Reading a nanobody interface on a YgiT-type zinc finger protein

The target is a bacterial YgiT-type zinc finger domain-containing protein, or possibly one domain of it. The binder is a 118-residue nanobody.

Target sequence: MQCPNGCLFPMEERKEEKVFHRNGGEPVIVSGLIIYVCSNCGQESMPLSSARIVENILTERLKPSGKFTAELYEVSSGCKF

Starting nanobody: QVQLVETGGGLVQPGGSLKLSCAASGSTSGLNSMGWYRQAPGKQRELVATMLNGFPVYSEDSVKGRFTISRDNAKNTVYLQMNSLKPEDTAVYYCNARRLSPDPTEYWGQGTQVTVSS

The predicted pose of the binder on its target:
Amino acid sequence: MQCPNGCLFPMEERKEEKVFHRNGGEPVIVSGLIIYVCSNCGQESMPLSSARIVENILTERLKPSGKFTAELYEVSSGCKF
Amino acid sequence: QVQLVETGGGLVQPGGSLKLSCAASGSTSGLNSMGWYRQAPGKQRELVATMLNGFPVYSEDSVKGRFTISRDNAKNTVYLQMNSLKPEDTAVYYCNARRLSPDPTEYWGQGTQVTVSS
Repeated sequence: MQCPNGCLFPMEERKEEKVFHRNGGEPVIVSGLIIYVCSNCGQESMPLSSARIVENILTERLKPSGKFTAELYEVSSGCKF
Repeated sequence: QVQLVETGGGLVQPGGSLKLSCAASGSTSGLNSMGWYRQAPGKQRELVATMLNGFPVYSEDSVKGRFTISRDNAKNTVYLQMNSLKPEDTAVYYCNARRLSPDPTEYWGQGTQVTVSS
């Protein structure tokens, strides 16, 4: 796949872990998602096959593989103390 | 309800450039994607590019280094920068937006004509 920014280097296929959000829901972790990345400029894009997977996940057409827990840190803007 | 308004279409010479804009208004909270489809005369409507939850998604033709999708979240606006335009890019370009959860809903703009001709 050619870089959309016109770089002379082909985009590299990578498997990455990405976080997506549903409306009013908890964040969703998607592991092993195929992403294209330009090694020259860092532009990321998603092939149509990955986009379909993400849409099916966000519409709850796919069952999750499991659940995980993580620490949540909220950083307040304007906090003085 | 979401309203989508496209601007930036027009007549341009081969090799020229256009930048399309699509502004979303109304109940825009929670839209998962905003992007562009096109339909040339006698052809099926096809994806050009969309921004899905912050990720650009391109059709194979649009990723030939000519088209770039971008978004200004503060304005709820998505852009399509089209460079090195060719006569085969002539089509009506439609803005599309999708809300995928909890109830999937799809919205279309009225379309803007792009004509590439000398």

Numbering runs sequentially along each chain and follows no antibody scheme. The target's site combines strand residues, including Lys18, Phe20 and Ser45, with a helical surface from Leu48 to Thr59 and loop residues such as Pro4, Asn23 and Met46. None of these nanobodies has been made or assayed; their structures and binding outcomes are all computed.

Each mutant is compared with the parent sequence, meaning the best design up to that point.

1. What happens with Y58E+R98L, one swap in CDR2 and one in CDR3? Result: Predicted affinity falls sharply. In the parent sequence, Tyr58 rests on target Pro4 and Arg98 forms a salt bridge with target Glu55. The mutant cannot be placed reliably, so its contacts are unknown. Leucine cannot keep the charge pair, but this mutant does not separate that loss from the removal of the ring.

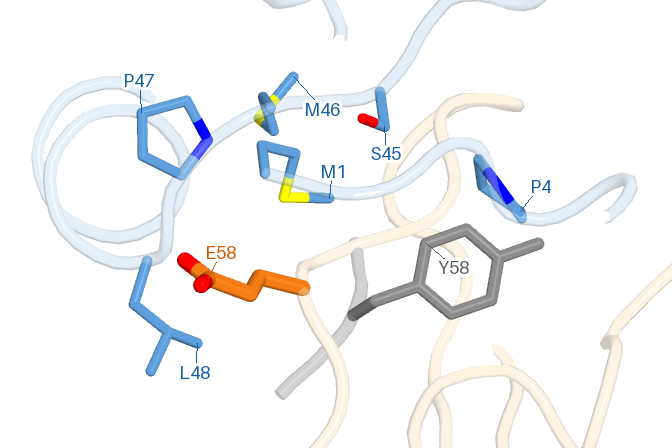
Y58E is shown near target Met1, Pro4, Ser45 and Met46, with the old side chain gray, the new one orange and target residues blue. Only one of the repeated predictions is pictured each time, with dashes for its possible hydrogen bonds; a bond that most other predictions lack is treated as absent in the text.

2. How does the nanobody respond to N32V+V57A, in CDR1 and CDR2? Result: It ranks far worse, with no dependable binding geometry. Binder Asn32 only grazes target His21 and Leu58, whereas binder Val57 sits against target Met46, Leu48 and Ala51. Alanine may cover too little of that nonpolar patch, although either swap could be responsible.

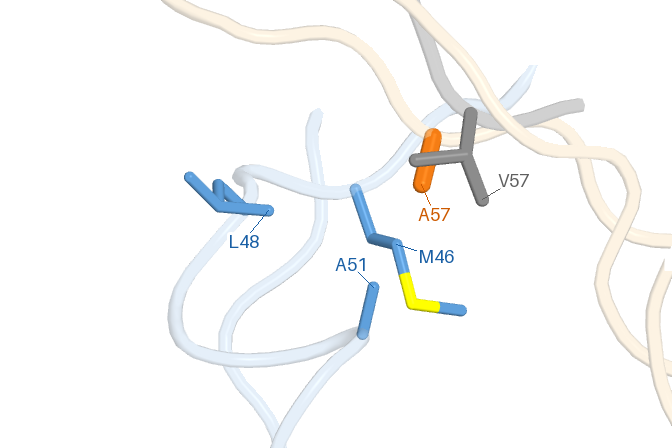
V57A is shown with target Met46, Leu48 and Ala51.

3. What about F55A+V57N, both in CDR2? Result: The pair is predicted to be strongly deleterious, and its placement is uncertain. Binder Phe55 originally lies against target Lys18, Phe20, Ile35 and Met46. Removing its ring while making nearby Val57 polar plausibly strips away much of the hydrophobic contact around target Met46.

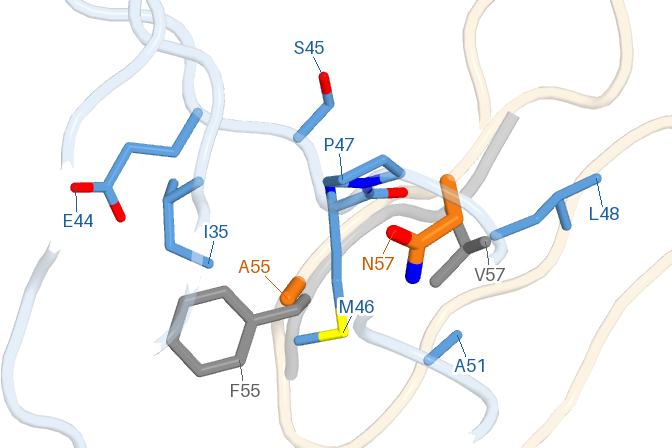
F55A+V57N is laid onto the earlier design's pose, beside target Ile35, Met46, Leu48 and Ala51.

4. What does L100S do in CDR3? Result: It is predicted to be neutral, and the parent sequence stays. Binder Leu100 leans on Glu55, Leu58 and Thr59 of the target helix. Serine instead touches target Arg22 and Leu58 and hydrogen-bonds to the backbone of Asn23. Binder Gly30 and Ser101 lose their bonds to that asparagine, while binder Asn32, Pro56 and Arg98 gain packing, so gains and losses may cancel.

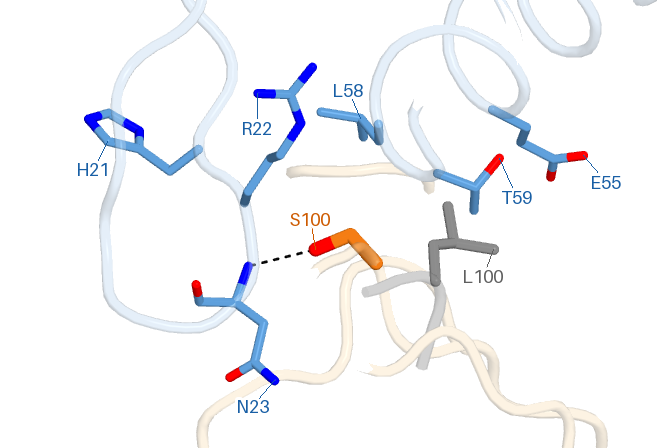
L100S is shown among target Arg22, Asn23, Glu55, Leu58 and Thr59.

5. And if CDR3 takes L100R+S101T? Result: The mutant is far inferior by the score. The parent's Ser101 touches target Arg22 and hydrogen-bonds with Asn23, but no trustworthy structure shows what replaces this. Since serine is tolerated at binder position 100, losing leucine seems an insufficient explanation. Arginine's bulk or charge near target Arg22, or threonine's extra methyl, may be the difficulty.

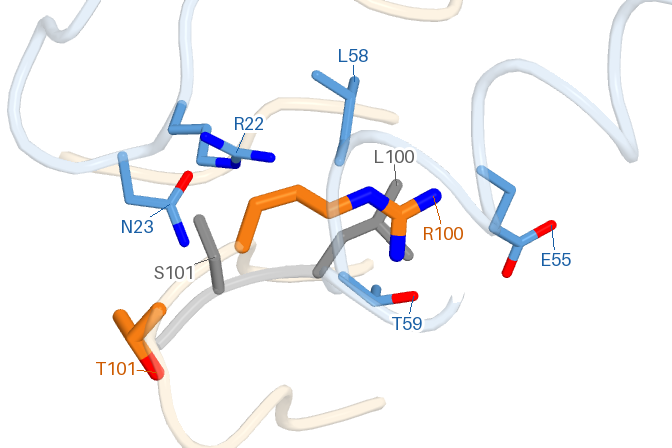
L100R+S101T is shown with target Arg22, Asn23, Glu55, Leu58 and Thr59.

6. Where does the CDR2 pair P56L+Y58V land? Result: It ranks much worse, and the complex is poorly defined. In the parent sequence, Pro56 lies against target Ser45 and shares a backbone hydrogen bond with Met46, while binder Tyr58 meets target Pro4. Proline may hold the backbone in shape for that bond, but the two swaps are not separated here.

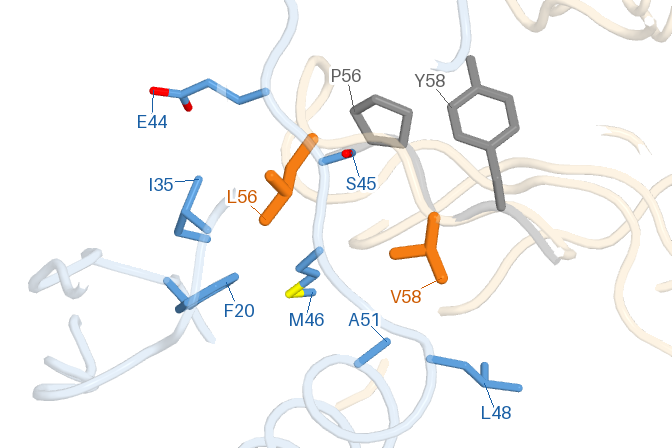
P56L+Y58V is shown with target Phe20, Glu44, Ser45 and Met46.

7. What does Y58E do alone? Result: Predicted affinity is about unchanged, and the swap is not kept. Binder Glu58 trades the contact with target Pro4 for one with Met1 and a backbone hydrogen bond to Met46. Binder Pro56 now reaches target Pro4, while the backbones of binder Gly30 and Ser101 release target Asn23. The first mutant's fall therefore seems to come from R98L or from the combination.

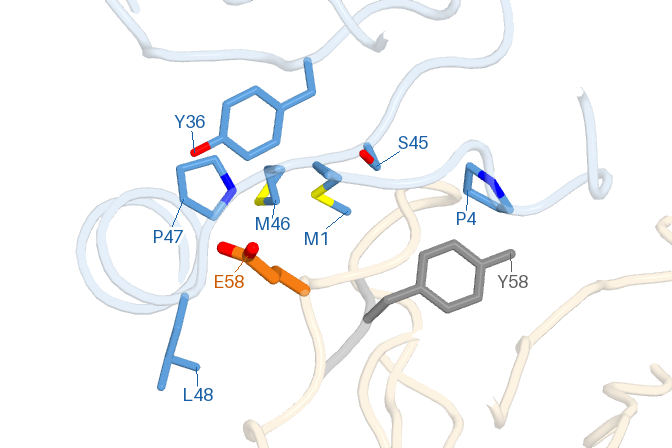
Y58E is shown with target Met1, Pro4, Tyr36, Ser45 and Met46.

8. What follows from Y58F, which removes the ring's hydroxyl? Result: The mutant ranks about level with the parent sequence, which stays. Binder Phe58 rests on target Pro4 as tyrosine does, suggesting that the hydroxyl contributes little.

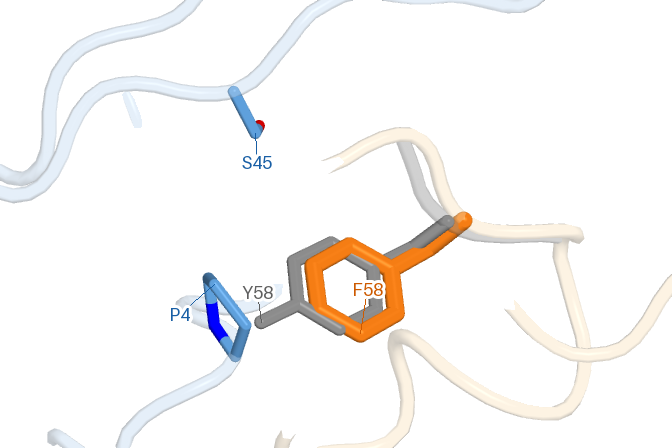
Y58F is shown beside target Pro4 and Ser45.

9. How does L52V+P56Q fare in CDR2? Result: Predicted affinity falls steeply, and no reliable arrangement emerges. Binder Leu52 originally reaches Ala51 and Val54 on the target helix. The shorter valine may fail to reach them, and glutamine lacks proline's backbone restraint beside target Met46. Either change could matter.

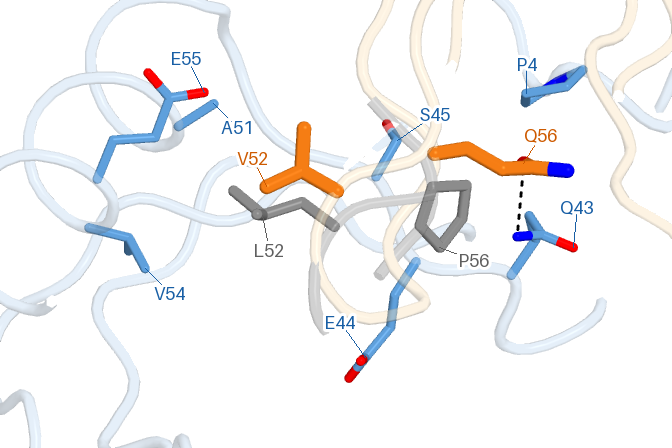
L52V+P56Q is shown with target Pro4, Ser45, Ala51 and Val54.

10. What should we expect of V57P+S101N, spanning CDR2 and CDR3? Result: These swaps are predicted to be highly deleterious. The new contacts cannot be assigned with confidence. A second proline directly after binder Pro56 might distort the segment facing target Met46, Leu48 and Ala51, while asparagine might disturb the bonds that Ser101 makes to target Asn23.

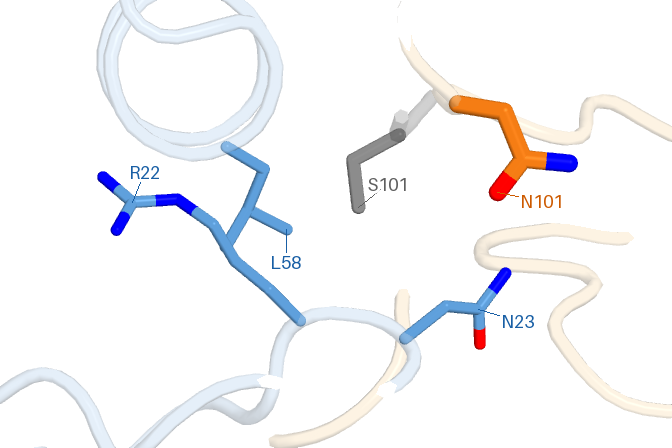
S101N is laid onto the earlier design's pose, near target Arg22, Asn23 and Leu58.

11. What comes of N32D, which turns a CDR1 amide into an acid? Result: Predicted affinity rises, and this mutant becomes the parent sequence. Binder Asn32 brushes target His21 and Leu58; aspartate brushes these and Asn23. Such faint contacts do not explain the gain. A negative charge may suit the neighborhood of target His21 and Arg22, but no salt bridge appears.

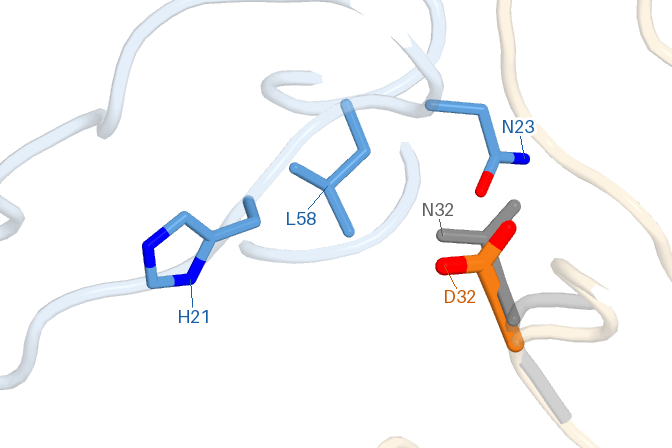
N32D is shown with target His21, Asn23 and Leu58.

12. With Asp32 in place, what does N53Q+F55I do in CDR2? Result: The mutant is superior by the score, and both swaps join the parent sequence. Binder Gln53 keeps asparagine's contact with target Phe20 and adds a hydrogen bond to the backbone of His21, plausibly through its longer reach. Binder Ile55 holds target Lys18, Phe20 and Met46, gives up Ile35 and Glu44, and picks up Ser45. A ring is evidently not required here, though neither swap can take the credit alone.

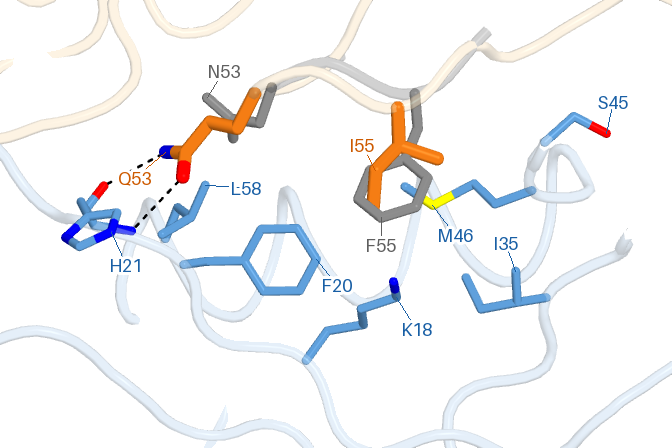
N53Q+F55I is shown with target Lys18, Phe20, His21, Ser45 and Met46.

13. How does R98P in CDR3 compare? Result: It ranks worse and is dropped. The salt bridge from binder Arg98 to target Glu55 disappears, and proline finds no lasting contact in return. Binder Gly30 also loses its bond to target Asn23. The missing charge pair is a likely cost, perhaps alongside a change in loop shape.

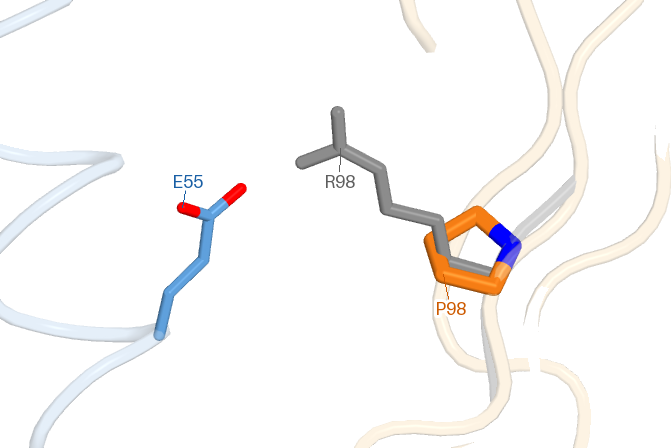
R98P is shown with target Glu55.

14. What if CDR2 takes P56Y alone? Result: Predicted affinity falls a long way. Binder Tyr56 gives up proline's contact with target Ser45 and the backbone bond to Met46, and lies against target Lys18, Phe20, Ile35, Glu44 and Met46. Binder Ile55 leaves target Lys18 and Phe20 for Gln43 and Glu44, and binder Leu52 loses target Ala51. The ring appears to take its neighbor's place, rearranging CDR2 at a cost that the new contacts do not repay.

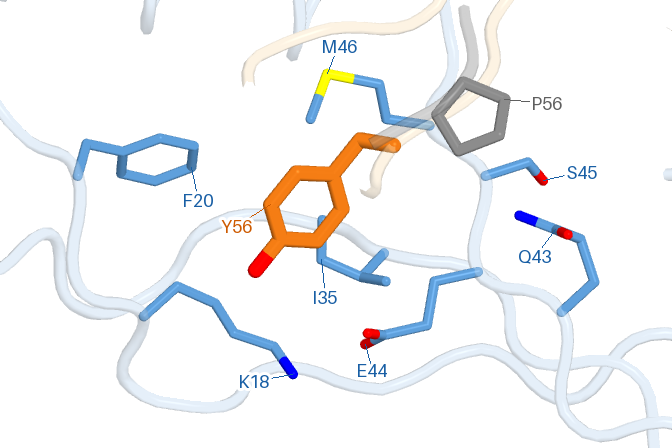
P56Y is shown among target Lys18, Phe20, Ile35, Glu44 and Met46.

15. What is the effect of G30Y+Y58I, in CDR1 and CDR2? Result: The pair is predicted to be neutral and is not carried forward. Binder Tyr30 keeps glycine's backbone bond to target Asn23 and also leans on that residue. Binder Ile58 keeps target Ser45, exchanges Pro4 for Met1 and makes a backbone bond with Met46. Binder Pro104 also reaches target Thr59, yet these additions bring no clear advantage.

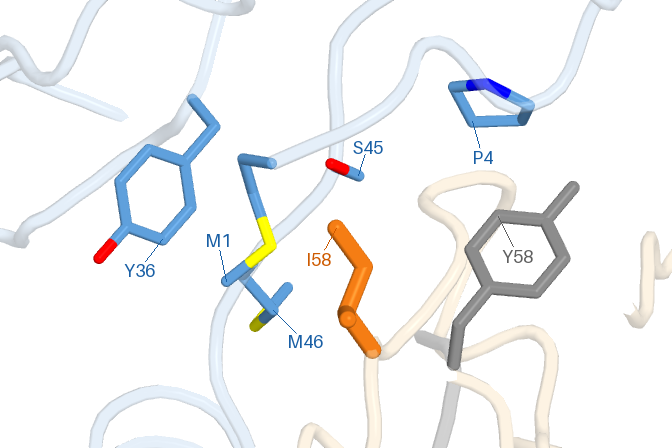
Y58I is shown with target Met1, Pro4, Tyr36, Ser45 and Met46.

16. How does Q53H+I55E turn out in CDR2? Result: By the score it is greatly inferior. The nanobody shifts on the target, and both residues leave the patch around target Phe20. Binder His53 now touches target Leu48, and binder Glu55 forms a salt bridge with target Arg52. Packing against target Ser45 and binder Gly30's bond to target Asn23 are also lost. A carboxylate probably suits the original, largely nonpolar patch poorly, though histidine may share the blame.

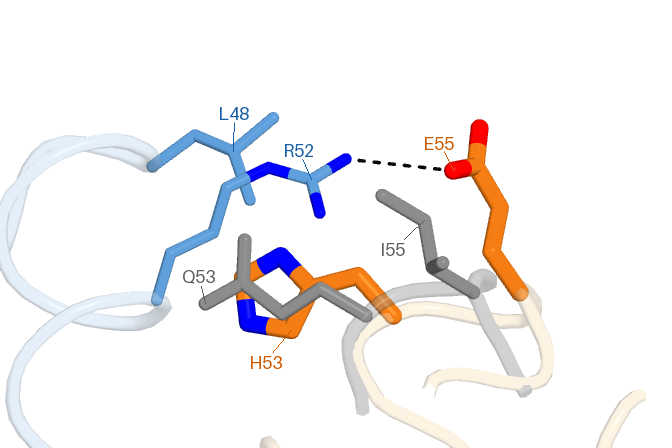
Q53H+I55E is shown near target Leu48 and Arg52, with the old binder laid onto the new pose.

17. What happens when L52W+I55Y puts two aromatic side chains into CDR2? Result: The mutant ranks far worse. Binder Trp52 keeps leucine's contacts with target Met46, Ala51 and Val54 and extends to Phe20, Glu55 and Leu58. Binder Tyr55 covers much the same patch as isoleucine, with target Glu44 replacing Ser45. The contacts alone do not explain the fall. Crowding is possible, as is a cost for burying polar ring groups.

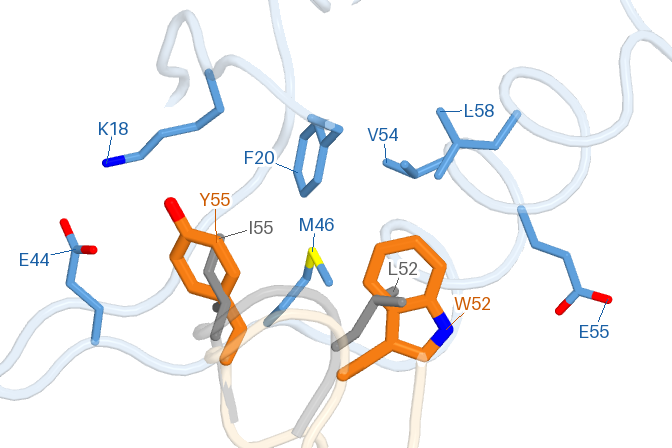
L52W+I55Y is shown with target Lys18, Phe20, Met46, Val54 and Leu58.

18. Where does P56L+S101N, in CDR2 and CDR3, stand? Result: Predicted affinity falls, and the parent sequence stays. Binder Leu56 preserves the contact with target Ser45 and the backbone bond to Met46, and adds Pro4. Binder Asn101 touches target Arg22 and still bonds to the backbone of Asn23, but the backbones of binder residues 30 and 101 no longer bond to that asparagine. This thinner network or the loss of proline's rigidity could account for the result.

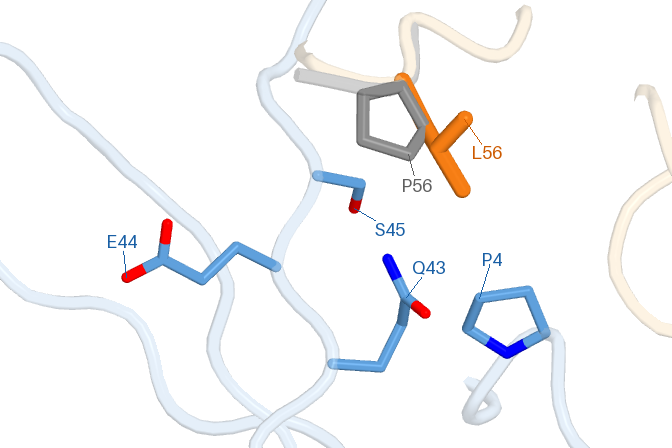
P56L is shown with target Pro4, Gln43, Glu44 and Ser45.

The best design overall is mutant 12, carrying N32D+N53Q+F55I. It ranks far better than the starting nanobody, and its interface is predicted with moderate confidence.

Final sequence: QVQLVETGGGLVQPGGSLKLSCAASGSTSGLDSMGWYRQAPGKQRELVATMLQGIPVYSEDSVKGRFTISRDNAKNTVYLQMNSLKPEDTAVYYCNARRLSPDPTEYWGQGTQVTVSS

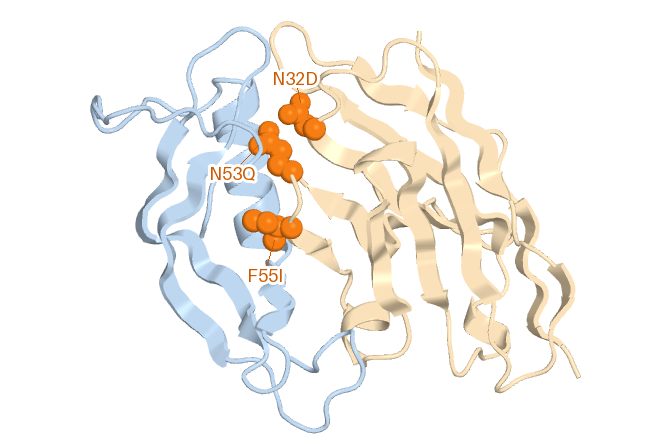
The whole final complex is shown with the target pale blue, the binder pale orange and the side chains changed by N32D+N53Q+F55I as orange spheres.

So what does this target want from a binder? The predictions favor a CDR2 that lays medium-sized nonpolar side chains across target Phe20, Met46 and the adjoining helix. Binder Leu52, Ile55 and Val57 supply that surface, Pro56 makes a backbone bond with target Met46, and Gln53 reaches the backbone of target His21. Around this core they favor binder Asp32 at the rim, a positive Arg98 opposite target Glu55, and a small polar Ser101 beside target Asn23. The evidence for Leu52, Gln53, Ile55, Val57 and Ser101 comes only from paired swaps.

Binder positions 30, 58 and 100 allow some variation, though without predicted gain. The predictions argue against replacing binder Pro56 or Arg98, and against combinations that shrink the nonpolar core, make it polar or charged, or load positions 52 and 55 with large rings together. They favor preserving the fit of CDR2 and its surrounding hydrogen bonds over simply touching more of the target.